Q: The target is 5-formyltetrahydrofolate cyclo-ligase from Pontibacillus.

Target sequence: MGTKKDLRTKGKDILSNLVGTERESKVINIHKALLNTSSYQNAKVIGCTISQEHEIDTKPIIEQAWKDGKTIAVPKCNAKQKELTFRKLTSFEELETVYFGLKEPKEEETEVVTKERIDLMLVPGLMFDQRGYRIGYGGGFYDRYLEYFNQTTIALATEEQLMNQVPNDPFDIPVQHLITELGLRY

Starting minibinder sequence: MKKWTLEFGTKRFLEDFLEFPINRFNLPELKVDSEEGSVASEKYRLHYYKKDGEWILIITQLQ

Backbone model:
């Protein structure tokens, strides 16, 4: 069984092994490709994670979006309801560190951005296929959020994270587009 | 040290939540196969238990 668990391990290994100048080059190319899409250029509100170590860095994307006059919304987890709530971020000072070093927007300093207001969602993942399905970290939080999300979705990944087919469940939501260091793949 | 208490309406919500930090932060696996359980790494202890029809997860930062 080529399980989702096995693919999560593979994706984490790919990311953890991407270091040094090779990492810097791939990340720069991914960022350039994103910024050149009409989806990015036309978006007024972008949903985006705060990246952790080894993940593809989202901070330069966030900073550029602010320079371009765009609104950035970042997720906060509601464990009791198994939901993500996106909140407007105007400065990294509006983040707080919660369990495991996770960065989340401070509720008292930020406002909710409703799903309908987000023009472009940058969707995280560990492995992706040509259909837009992905293996995430588990729990299905983005699949739940993307239910009834009708705007543009883009995933950022390295080429090594793209495979022919990942296993998917009936409720999994594929991303519309994938960008790698080689550009827009679909 | 710092502690966080999270409440889950169902066992499945707790199980789904646990997959996320285990995978993203490389925490030890913690199966919800009884009404109480725990695991620890160098940096975090995770402890869950069932109380009054809800599932409670306590996250303790050890450093």
């Amino acid at each position: 069984m080529g399980t989702k668990k096995d693919l999560r391990t593979k994706g984490k290994d790919i990311l953890s092994n991407l270091v040094g100048t090779e990492r810097e080059s791939k990340v720069i190319n991914i960022h350039k490709a994103l910024l050149n899409t009409s989806s990015y250029q036309n978006a007024k509100v972008i949903g985006c994670t705060i990246s952790q170590e080894h993940e593809i860095d989202t901070k330069p994307i966030i900073e550029q979006a602010w320079k371009d006059g765009k609104t950035i919304a970042v997720p906060k987890c509601n464990a009791k309801q198994k939901e993500l709530t996106f909140r407007k971020l105007t400065s990294f000072e509006e983040l707080e560190t919660v369990y495991f070093g996770l960065k989340e927007p401070k509720e008292e300093e930020t406002e909710v951005v409703t799903k309908e207001r987000i023009d472009l969602m940058l969707v995280p993942g560990l492995m992706f296929d040509q259909r837009g399905y992905r293996i995430g970290y588990g729990g299905g939080f983005y699949d739940r959020y993307l239910e009834y999300f009708n705007q543009t979705t883009i995933a950022l990944a390295t080429e090594e994270q793209l495979m022919n087919q990942v296993p998917n469940d009936p409720f999994d939501i594929p991303v519309q587009h994938l960008i790698t260091e080689l550009g827009l793949r679909y | 040290m710092k502690k966080w208490t999270l409440e889950f309406g169902t066992k499945r919500f707790l199980e789904d939540f646990l997959e996320f930090p285990i995978n993203r932060f490389n925490l030890p696996e913690l199966k919800v196969d009884s009404e109480e359980g725990s695991v620890a790494s160098e940096k975090y202890r995770l402890h869950y238990y069932k109380k009054d029809g809800e599932w409670i997860l306590i996250i303790t930062q050890l450093q």

A: All structures and binding changes here are computed predictions, not laboratory measurements.

Q: Assume the binder's asparagine 23 to glutamine replacement is introduced. Is binding predicted to drop?

A: Yes, it is predicted to drop. Asn23, in the binder's helix, hydrogen bonds to the backbone of target Tyr137. Glutamine keeps the other contacts, with target Arg8, Lys12 and Tyr137, but loses that bond, probably because the extra carbon puts its amide out of register. The starting sequence remains the working design.

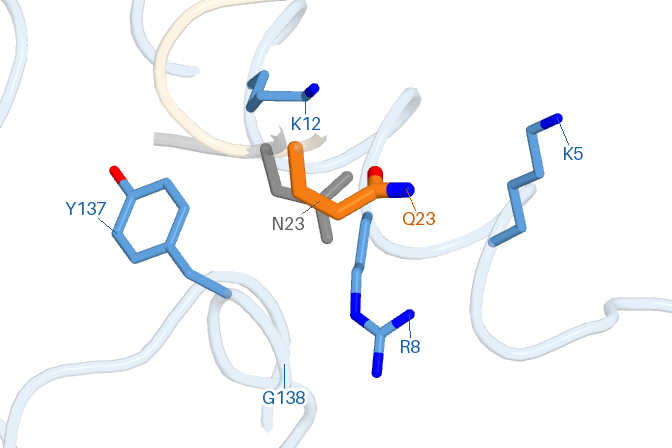
Asparagine 23 to glutamine near target Arg8, Lys12 and Tyr137, with the old side chain gray, the new one orange and target residues blue. These views use one predicted model apiece and draw its polar contacts as dashes; some don't hold up in repeat predictions, and the text doesn't count them.

Q: Which better describes the tryptophan 4 to valine variant: a stronger predicted binder than the working design, or a weaker one?

A: A far weaker one, as modelled. Trp4, on the binder's first strand, lies against target Val98 and Tyr99. Valine reaches only Tyr99, and binder Tyr44 loses its hydrogen bonding to the backbone of target Phe100 and Gly101. The large ring may help seat this whole stretch of the target, and it stays.

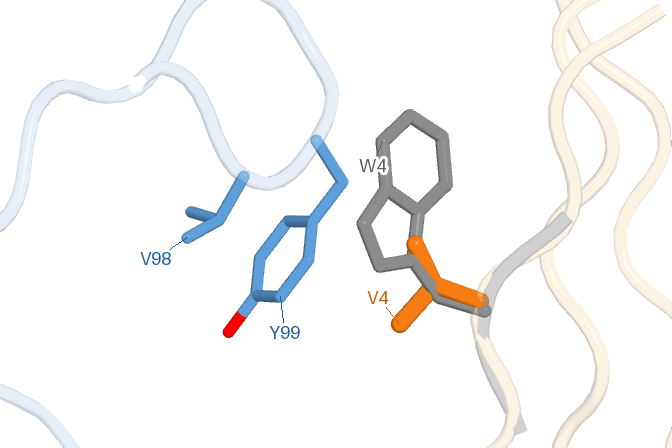
Tryptophan 4 to valine beside target Val98 and Tyr99.

Q: Would tryptophan 4 to leucine be a step backward?

A: Yes, predicted binding worsens greatly. The variant cannot be placed reliably on the target, so its contacts are uncertain. Together with the valine result, this suggests that a smaller hydrophobic side chain cannot stand in for tryptophan's broad, flat surface. Trp4 is kept.

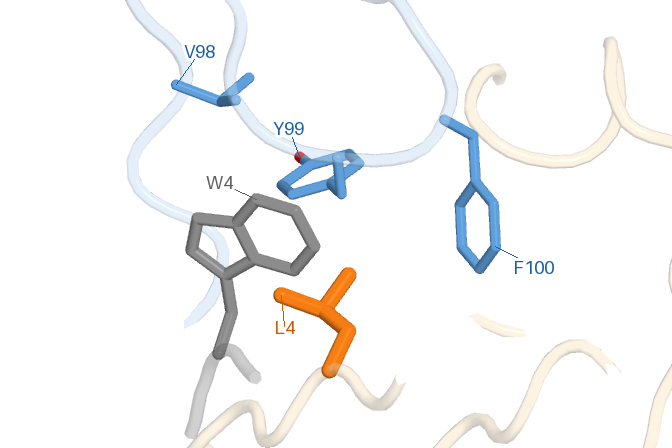
Tryptophan 4 to leucine with target Val98, Tyr99 and Phe100.

Q: Suppose leucine 6 to phenylalanine is introduced. Is binding expected to fall?

A: Yes, it is expected to fall sharply. Either side chain, on the first strand, touches target Ala79 and Tyr99. With phenylalanine, however, target Lys80 loses its backbone hydrogen bond with binder Glu7 and its salt bridge with binder Glu54. The bulkier ring may push the strand away from Lys80, so leucine stays.

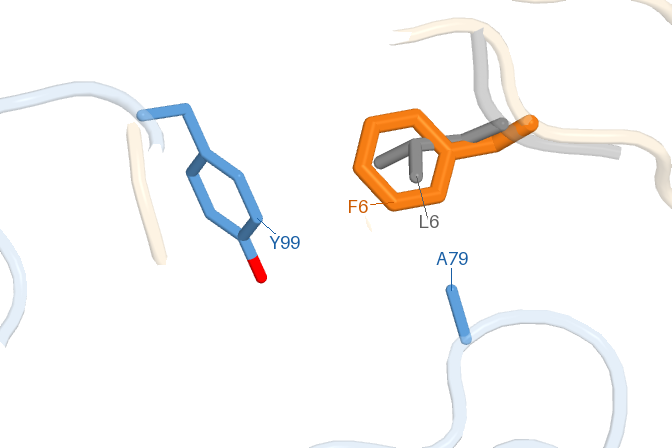
Leucine 6 to phenylalanine beside target Ala79 and Tyr99.

Q: Is the glutamate 7 to glutamine variant predicted to be a stronger binder or a weaker one?

A: Neither; it is predicted to bind about equally. Glu7, also on the first strand, meets target Lys80 through a salt bridge and a backbone-to-backbone hydrogen bond. Neutral glutamine gives up the salt bridge and keeps the backbone bond, which suggests the charge adds little. The working design keeps glutamate.

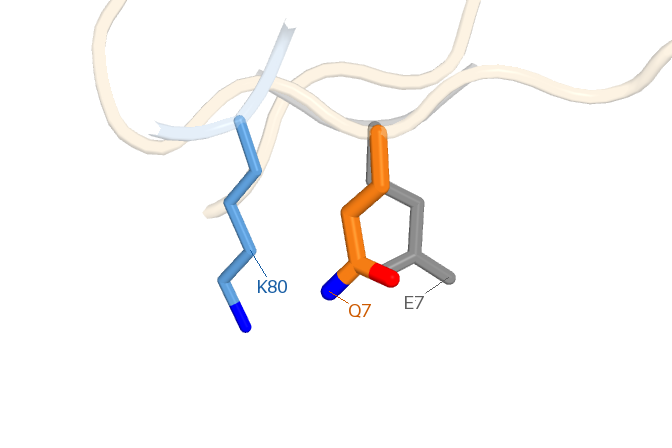
Glutamate 7 to glutamine next to target Lys80.

Q: Would glycine 9 to asparagine set the binder back?

A: No, it is a predicted step forward. Gly9, in the loop after the first strand, only grazes target Lys80. Asparagine settles against that lysine and forms a backbone-to-backbone hydrogen bond with it. Asparagine tolerates many of the turn shapes that glycine does, so it may preserve the loop while adding contact surface. Asn9 enters the working design.

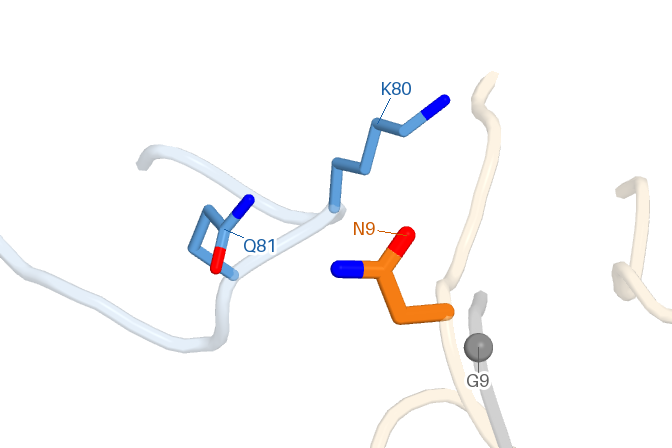
Glycine 9 to asparagine near target Lys80 and Gln81.

Q: Assume glycine 37 to asparagine is made. Is binding predicted to drop?

A: No, it is predicted to stay about level. This position is on the binder's second strand, and neither residue makes lasting contact with the target, which probably explains the indifference. The replacement is not carried forward.

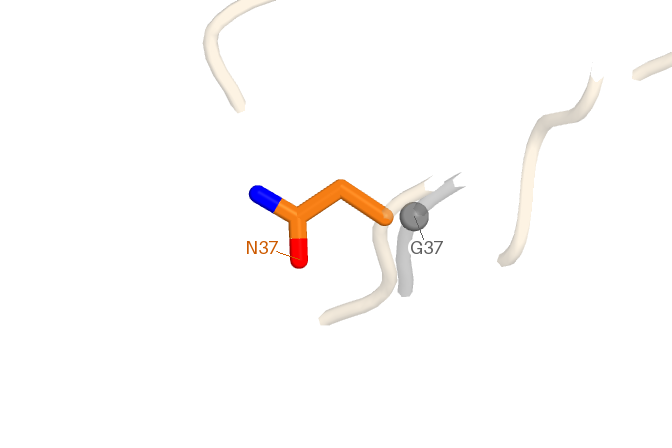
Glycine 37 to asparagine, with no target residue close enough to be drawn.

Q: Which describes the phenylalanine 17 to tyrosine variant in the predictions: stronger than the working design, or weaker?

A: Weaker, by prediction. Phe17 projects from the helix toward target Cys77, Tyr99 and Phe141. Tyrosine keeps those contacts, reaches target Ala79 and hydrogen bonds to Tyr99, but binder Asn9 loses its backbone bond with target Lys80. Accommodating a hydroxyl in this largely hydrophobic site may shift the nearby loop, costing more than the new bond repays. Phenylalanine stays.

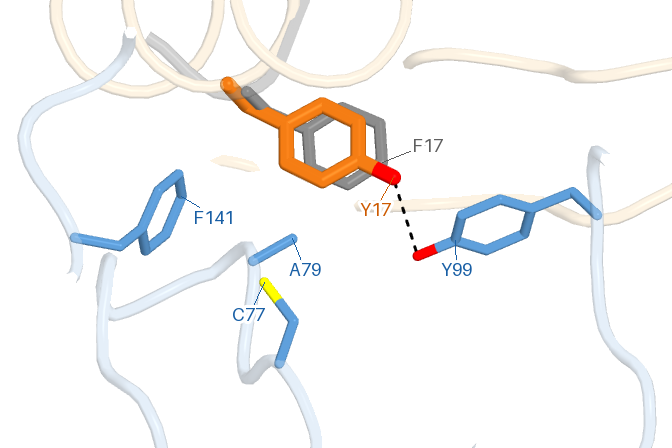
Phenylalanine 17 to tyrosine among target Cys77, Ala79, Tyr99 and Phe141.

Q: Would phenylalanine 20 to leucine be a step backward?

A: No, predicted binding improves. Phe20, in the helix, only brushes target Tyr137 and Gly138, and leucine makes no consistent contact here. Binder Phe17 gains contact with target Ala79 and Phe100, while hydrogen bonds from binder Glu19 to target Gly139 and from binder Asn23 to target Lys12 disappear. The helix may settle differently, but these mixed changes do not clearly explain the gain. Leu20 joins Asn9 in the working design.

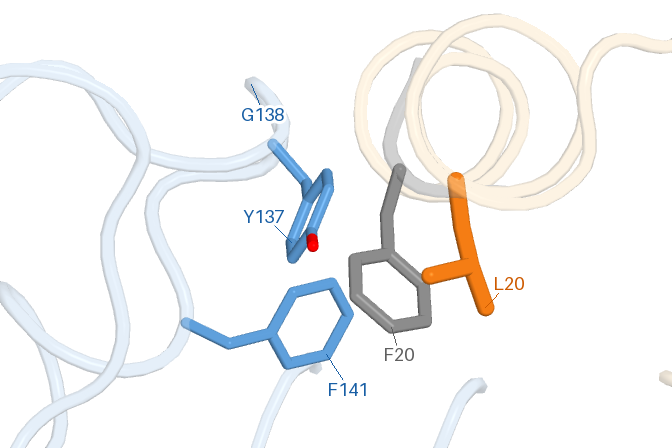
Phenylalanine 20 to leucine near target Tyr137, Gly138 and Phe141.

Q: Suppose aspartate 16 to tyrosine is introduced. Is binding expected to decline?

A: Yes, it is expected to decline steeply. Asp16, in the helix, sits against target Lys82 and Gly139 and forms a salt bridge with the lysine. Tyrosine touches the same residues but has no charge to offer, and a new contact between binder Leu20 and target Tyr137 does not compensate. The site seems to want a small acidic group, though lost charge and added bulk cannot be separated here. Aspartate is retained.

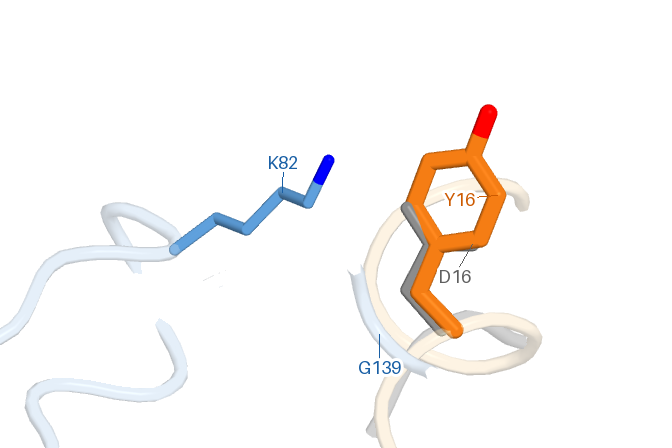
Aspartate 16 to tyrosine beside target Lys82 and Gly139.

Q: With Asn9 and Leu20 in place, is the leucine 6 to phenylalanine variant a stronger or a weaker predicted binder?

A: A much weaker one, as modelled. Leu6 now touches target Tyr99; phenylalanine also reaches Ala79, and binder Glu19 gains bonds to target Arg8 and Gly139. Yet binder Glu7 and Asn9 lose their backbone bonds with target Lys80, and binder Phe17 leaves target Phe100. Disruption at Lys80 recurs, strengthening the inference that the ring crowds this strand. Leucine stays.

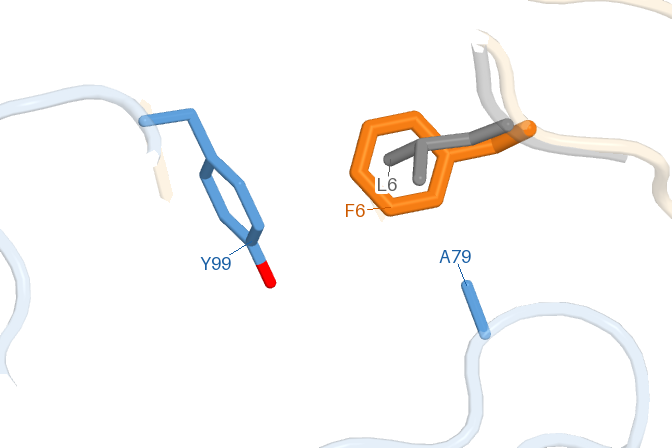
Leucine 6 to phenylalanine with target Ala79 and Tyr99.

Q: Would asparagine 9 to leucine cost the binder ground?

A: Yes, predicted binding becomes far worse. Asn9 rests against target Lys80 and bonds to its backbone, whereas the leucine variant has no dependable modelled position on the target. Any explanation is tentative, but leucine may fit the turn less well than glycine or asparagine. Asn9 remains.

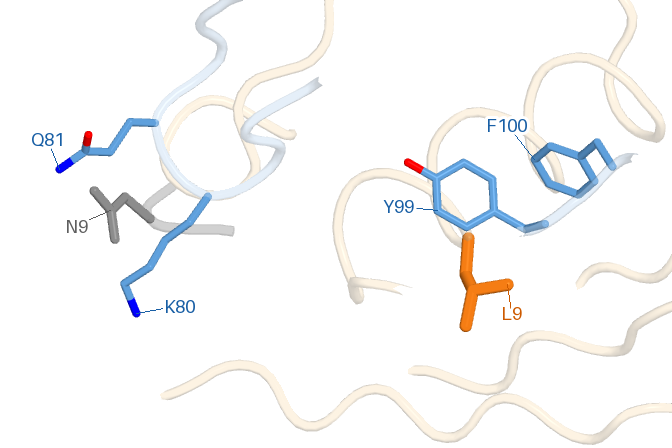
Asparagine 9 to leucine, with the variant laid onto the earlier design's pose near target Lys80, Gln81, Tyr99 and Phe100.

Q: Assume phenylalanine 8 to tyrosine is introduced. Is binding predicted to drop?

A: Yes, it is predicted to drop a long way. Phe8, on the first strand, lies against target Ala79. Tyrosine loses that contact and only skims target Tyr99. Binder Leu20 gains target Phe141, but binder Phe17 parts from target Phe100 and binder Tyr44 loses its bond to target Gly101. The hydroxyl may be unwelcome in a nonpolar space, forcing the binder to shift. Phenylalanine is kept.

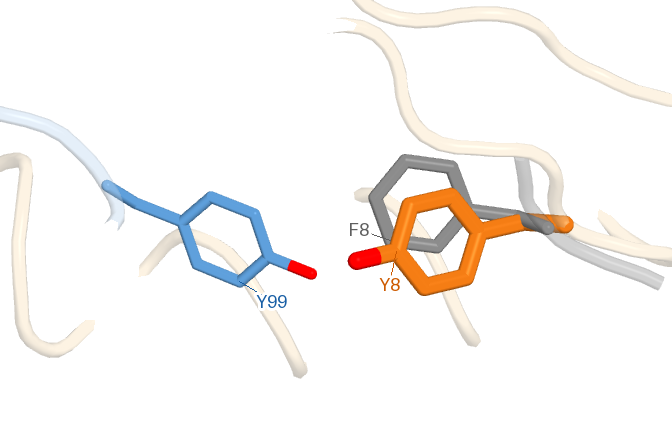
Phenylalanine 8 to tyrosine near target Tyr99, with the old binder laid onto the new pose.

Q: Which better describes the proline 21 to histidine variant: a stronger predicted binder, or a weaker one?

A: A stronger one, as computed. Both residues touch target Phe100 from the helix. With histidine, binder Asn9 adds a hydrogen bond to target Lys80, binder Phe13 reaches target Arg144, and binder Glu19 forms a salt bridge with target Arg8. In exchange, binder Phe17, Asn23 and Tyr44 lose contacts with target Phe100, Arg8 and Gly101, respectively. Proline lacks the backbone hydrogen that helices use for bonding, so removing it may let the helix relax into a better fit. The working design takes His21.

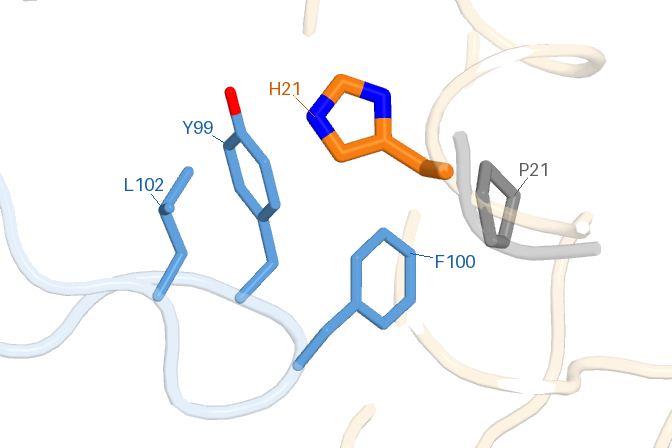
Proline 21 to histidine near target Tyr99, Phe100 and Leu102.

Q: Would asparagine 26 to tyrosine be a step backward?

A: No, in predicted binding it is more like standing still. Asn26, in the loop after the helix, hydrogen bonds to target Lys12. Tyrosine leans against that lysine instead, and binder Phe13 loses touch with target Arg144. Lysine has both a charged tip and a hydrocarbon stem, so either kind of contact may serve. Asparagine stays.

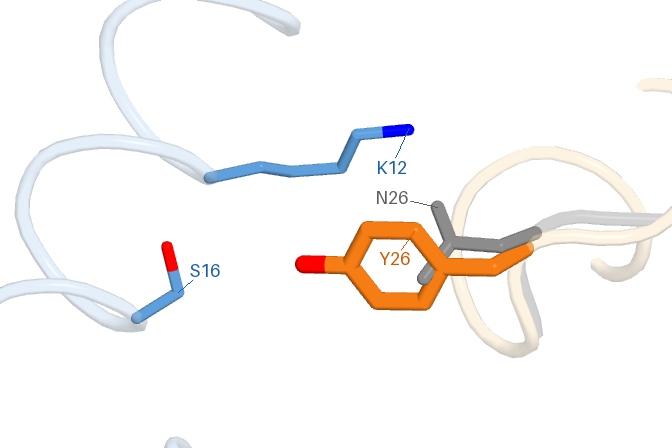
Asparagine 26 to tyrosine near target Lys12 and Ser16.

Q: Suppose glutamate 54 to methionine is made. Is binding expected to fall?

A: No, it is expected to hold roughly steady. Glu54, on the fourth strand, forms a salt bridge with target Lys80, which methionine exchanges for nonpolar contact. Binder Asn9 loses its added hydrogen bond to Lys80, and binder Phe13 leaves target Arg144. As at position 7, pairing with this lysine's charge appears dispensable. The working design is unchanged.

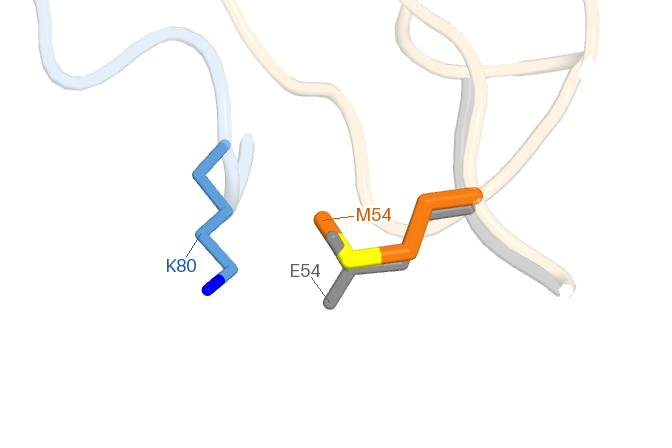
Glutamate 54 to methionine beside target Lys80.

Q: Is the arginine 24 to methionine variant modelled as a stronger binder or a weaker one?

A: Neither; predicted binding is about the same. From the helix, Arg24 hydrogen bonds to the backbone of target Ile50, forms a salt bridge with target Glu55 and lies along target Tyr137. Methionine drops the polar links, keeps Tyr137 and touches target Gln52. Charged groups pay a price for leaving water, so a long nonpolar chain may come out even. Arginine is retained.

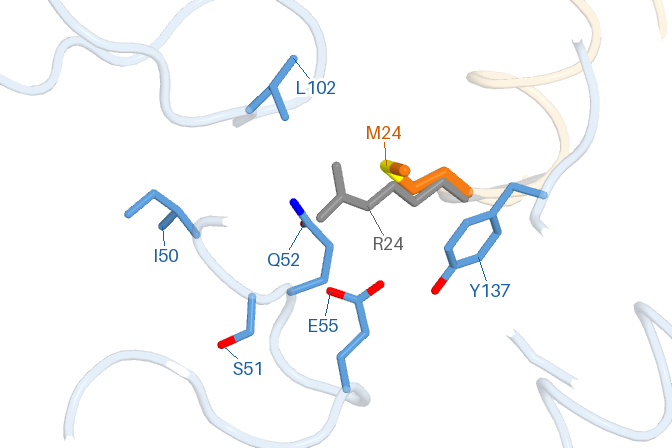
Arginine 24 to methionine among target Ile50, Gln52, Glu55 and Tyr137.

Q: Would leucine 20 to phenylalanine, restoring the original residue, be a step backward?

A: No, predicted binding hardly moves. With His21 present, either side chain touches target Tyr137 and Phe141. Phenylalanine brings back binder Tyr44's bond to target Gly101, while binder Phe13 loses target Arg144. Leucine's earlier advantage therefore seems to depend on its surroundings, possibly the neighboring proline. Leu20 stays.

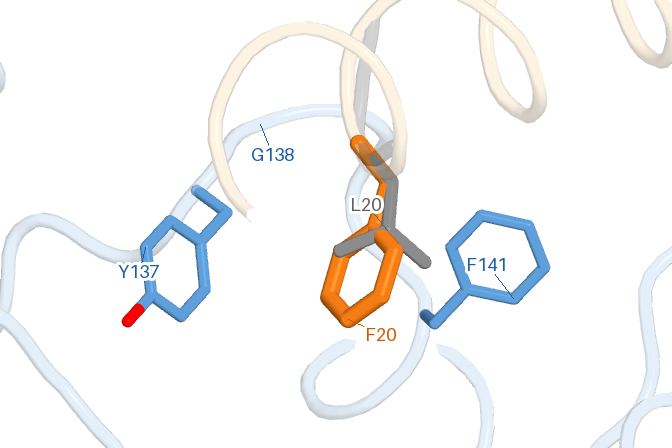
Leucine 20 to phenylalanine near target Tyr137, Gly138 and Phe141.

Q: Which design comes out best overall?

A: The one combining glycine 9 to asparagine, phenylalanine 20 to leucine and proline 21 to histidine. It is predicted to bind far better than the starting design, and its interface is modelled with confidence.

Final sequence: MKKWTLEFNTKRFLEDFLELHINRFNLPELKVDSEEGSVASEKYRLHYYKKDGEWILIITQLQ

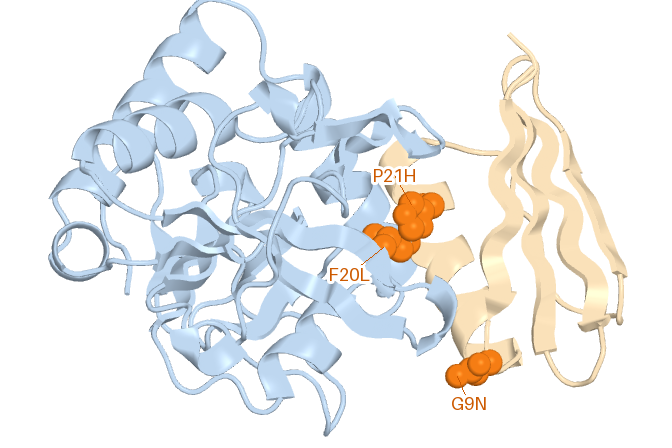
The whole final complex, with the target pale blue, the binder pale orange and side chains that differ from the start as orange spheres.

Q: What does this target want from a binder?

A: The predictions favor closely fitted hydrophobic side chains around target Ala79, Val98 and Tyr99: a large tryptophan at binder position 4, leucine at 6, and phenylalanines at 8 and 17. Binder Phe25, Leu27, Tyr44, Leu46 and Ile59 surround target Phe100, though no variant tests them.

Among polar contacts, the predictions favor backbone bonding from binder positions 7 and 9 to target Lys80, with asparagine at 9. They also favor a small acid at 16 facing target Lys82, and asparagine's short amide at 23 for the backbone of target Tyr137. In the helix, histidine is preferred to proline at 21, and with it either leucine or phenylalanine suits 20. The charges at 7, 24 and 54 each look individually replaceable, and positions 26 and 37 tolerate the replacements tried.

The changes to avoid, by prediction, are shrinking position 4, enlarging 6, adding a hydroxyl at 8 or 17, putting leucine at 9, trading the acid at 16 for a bulky ring, and lengthening 23.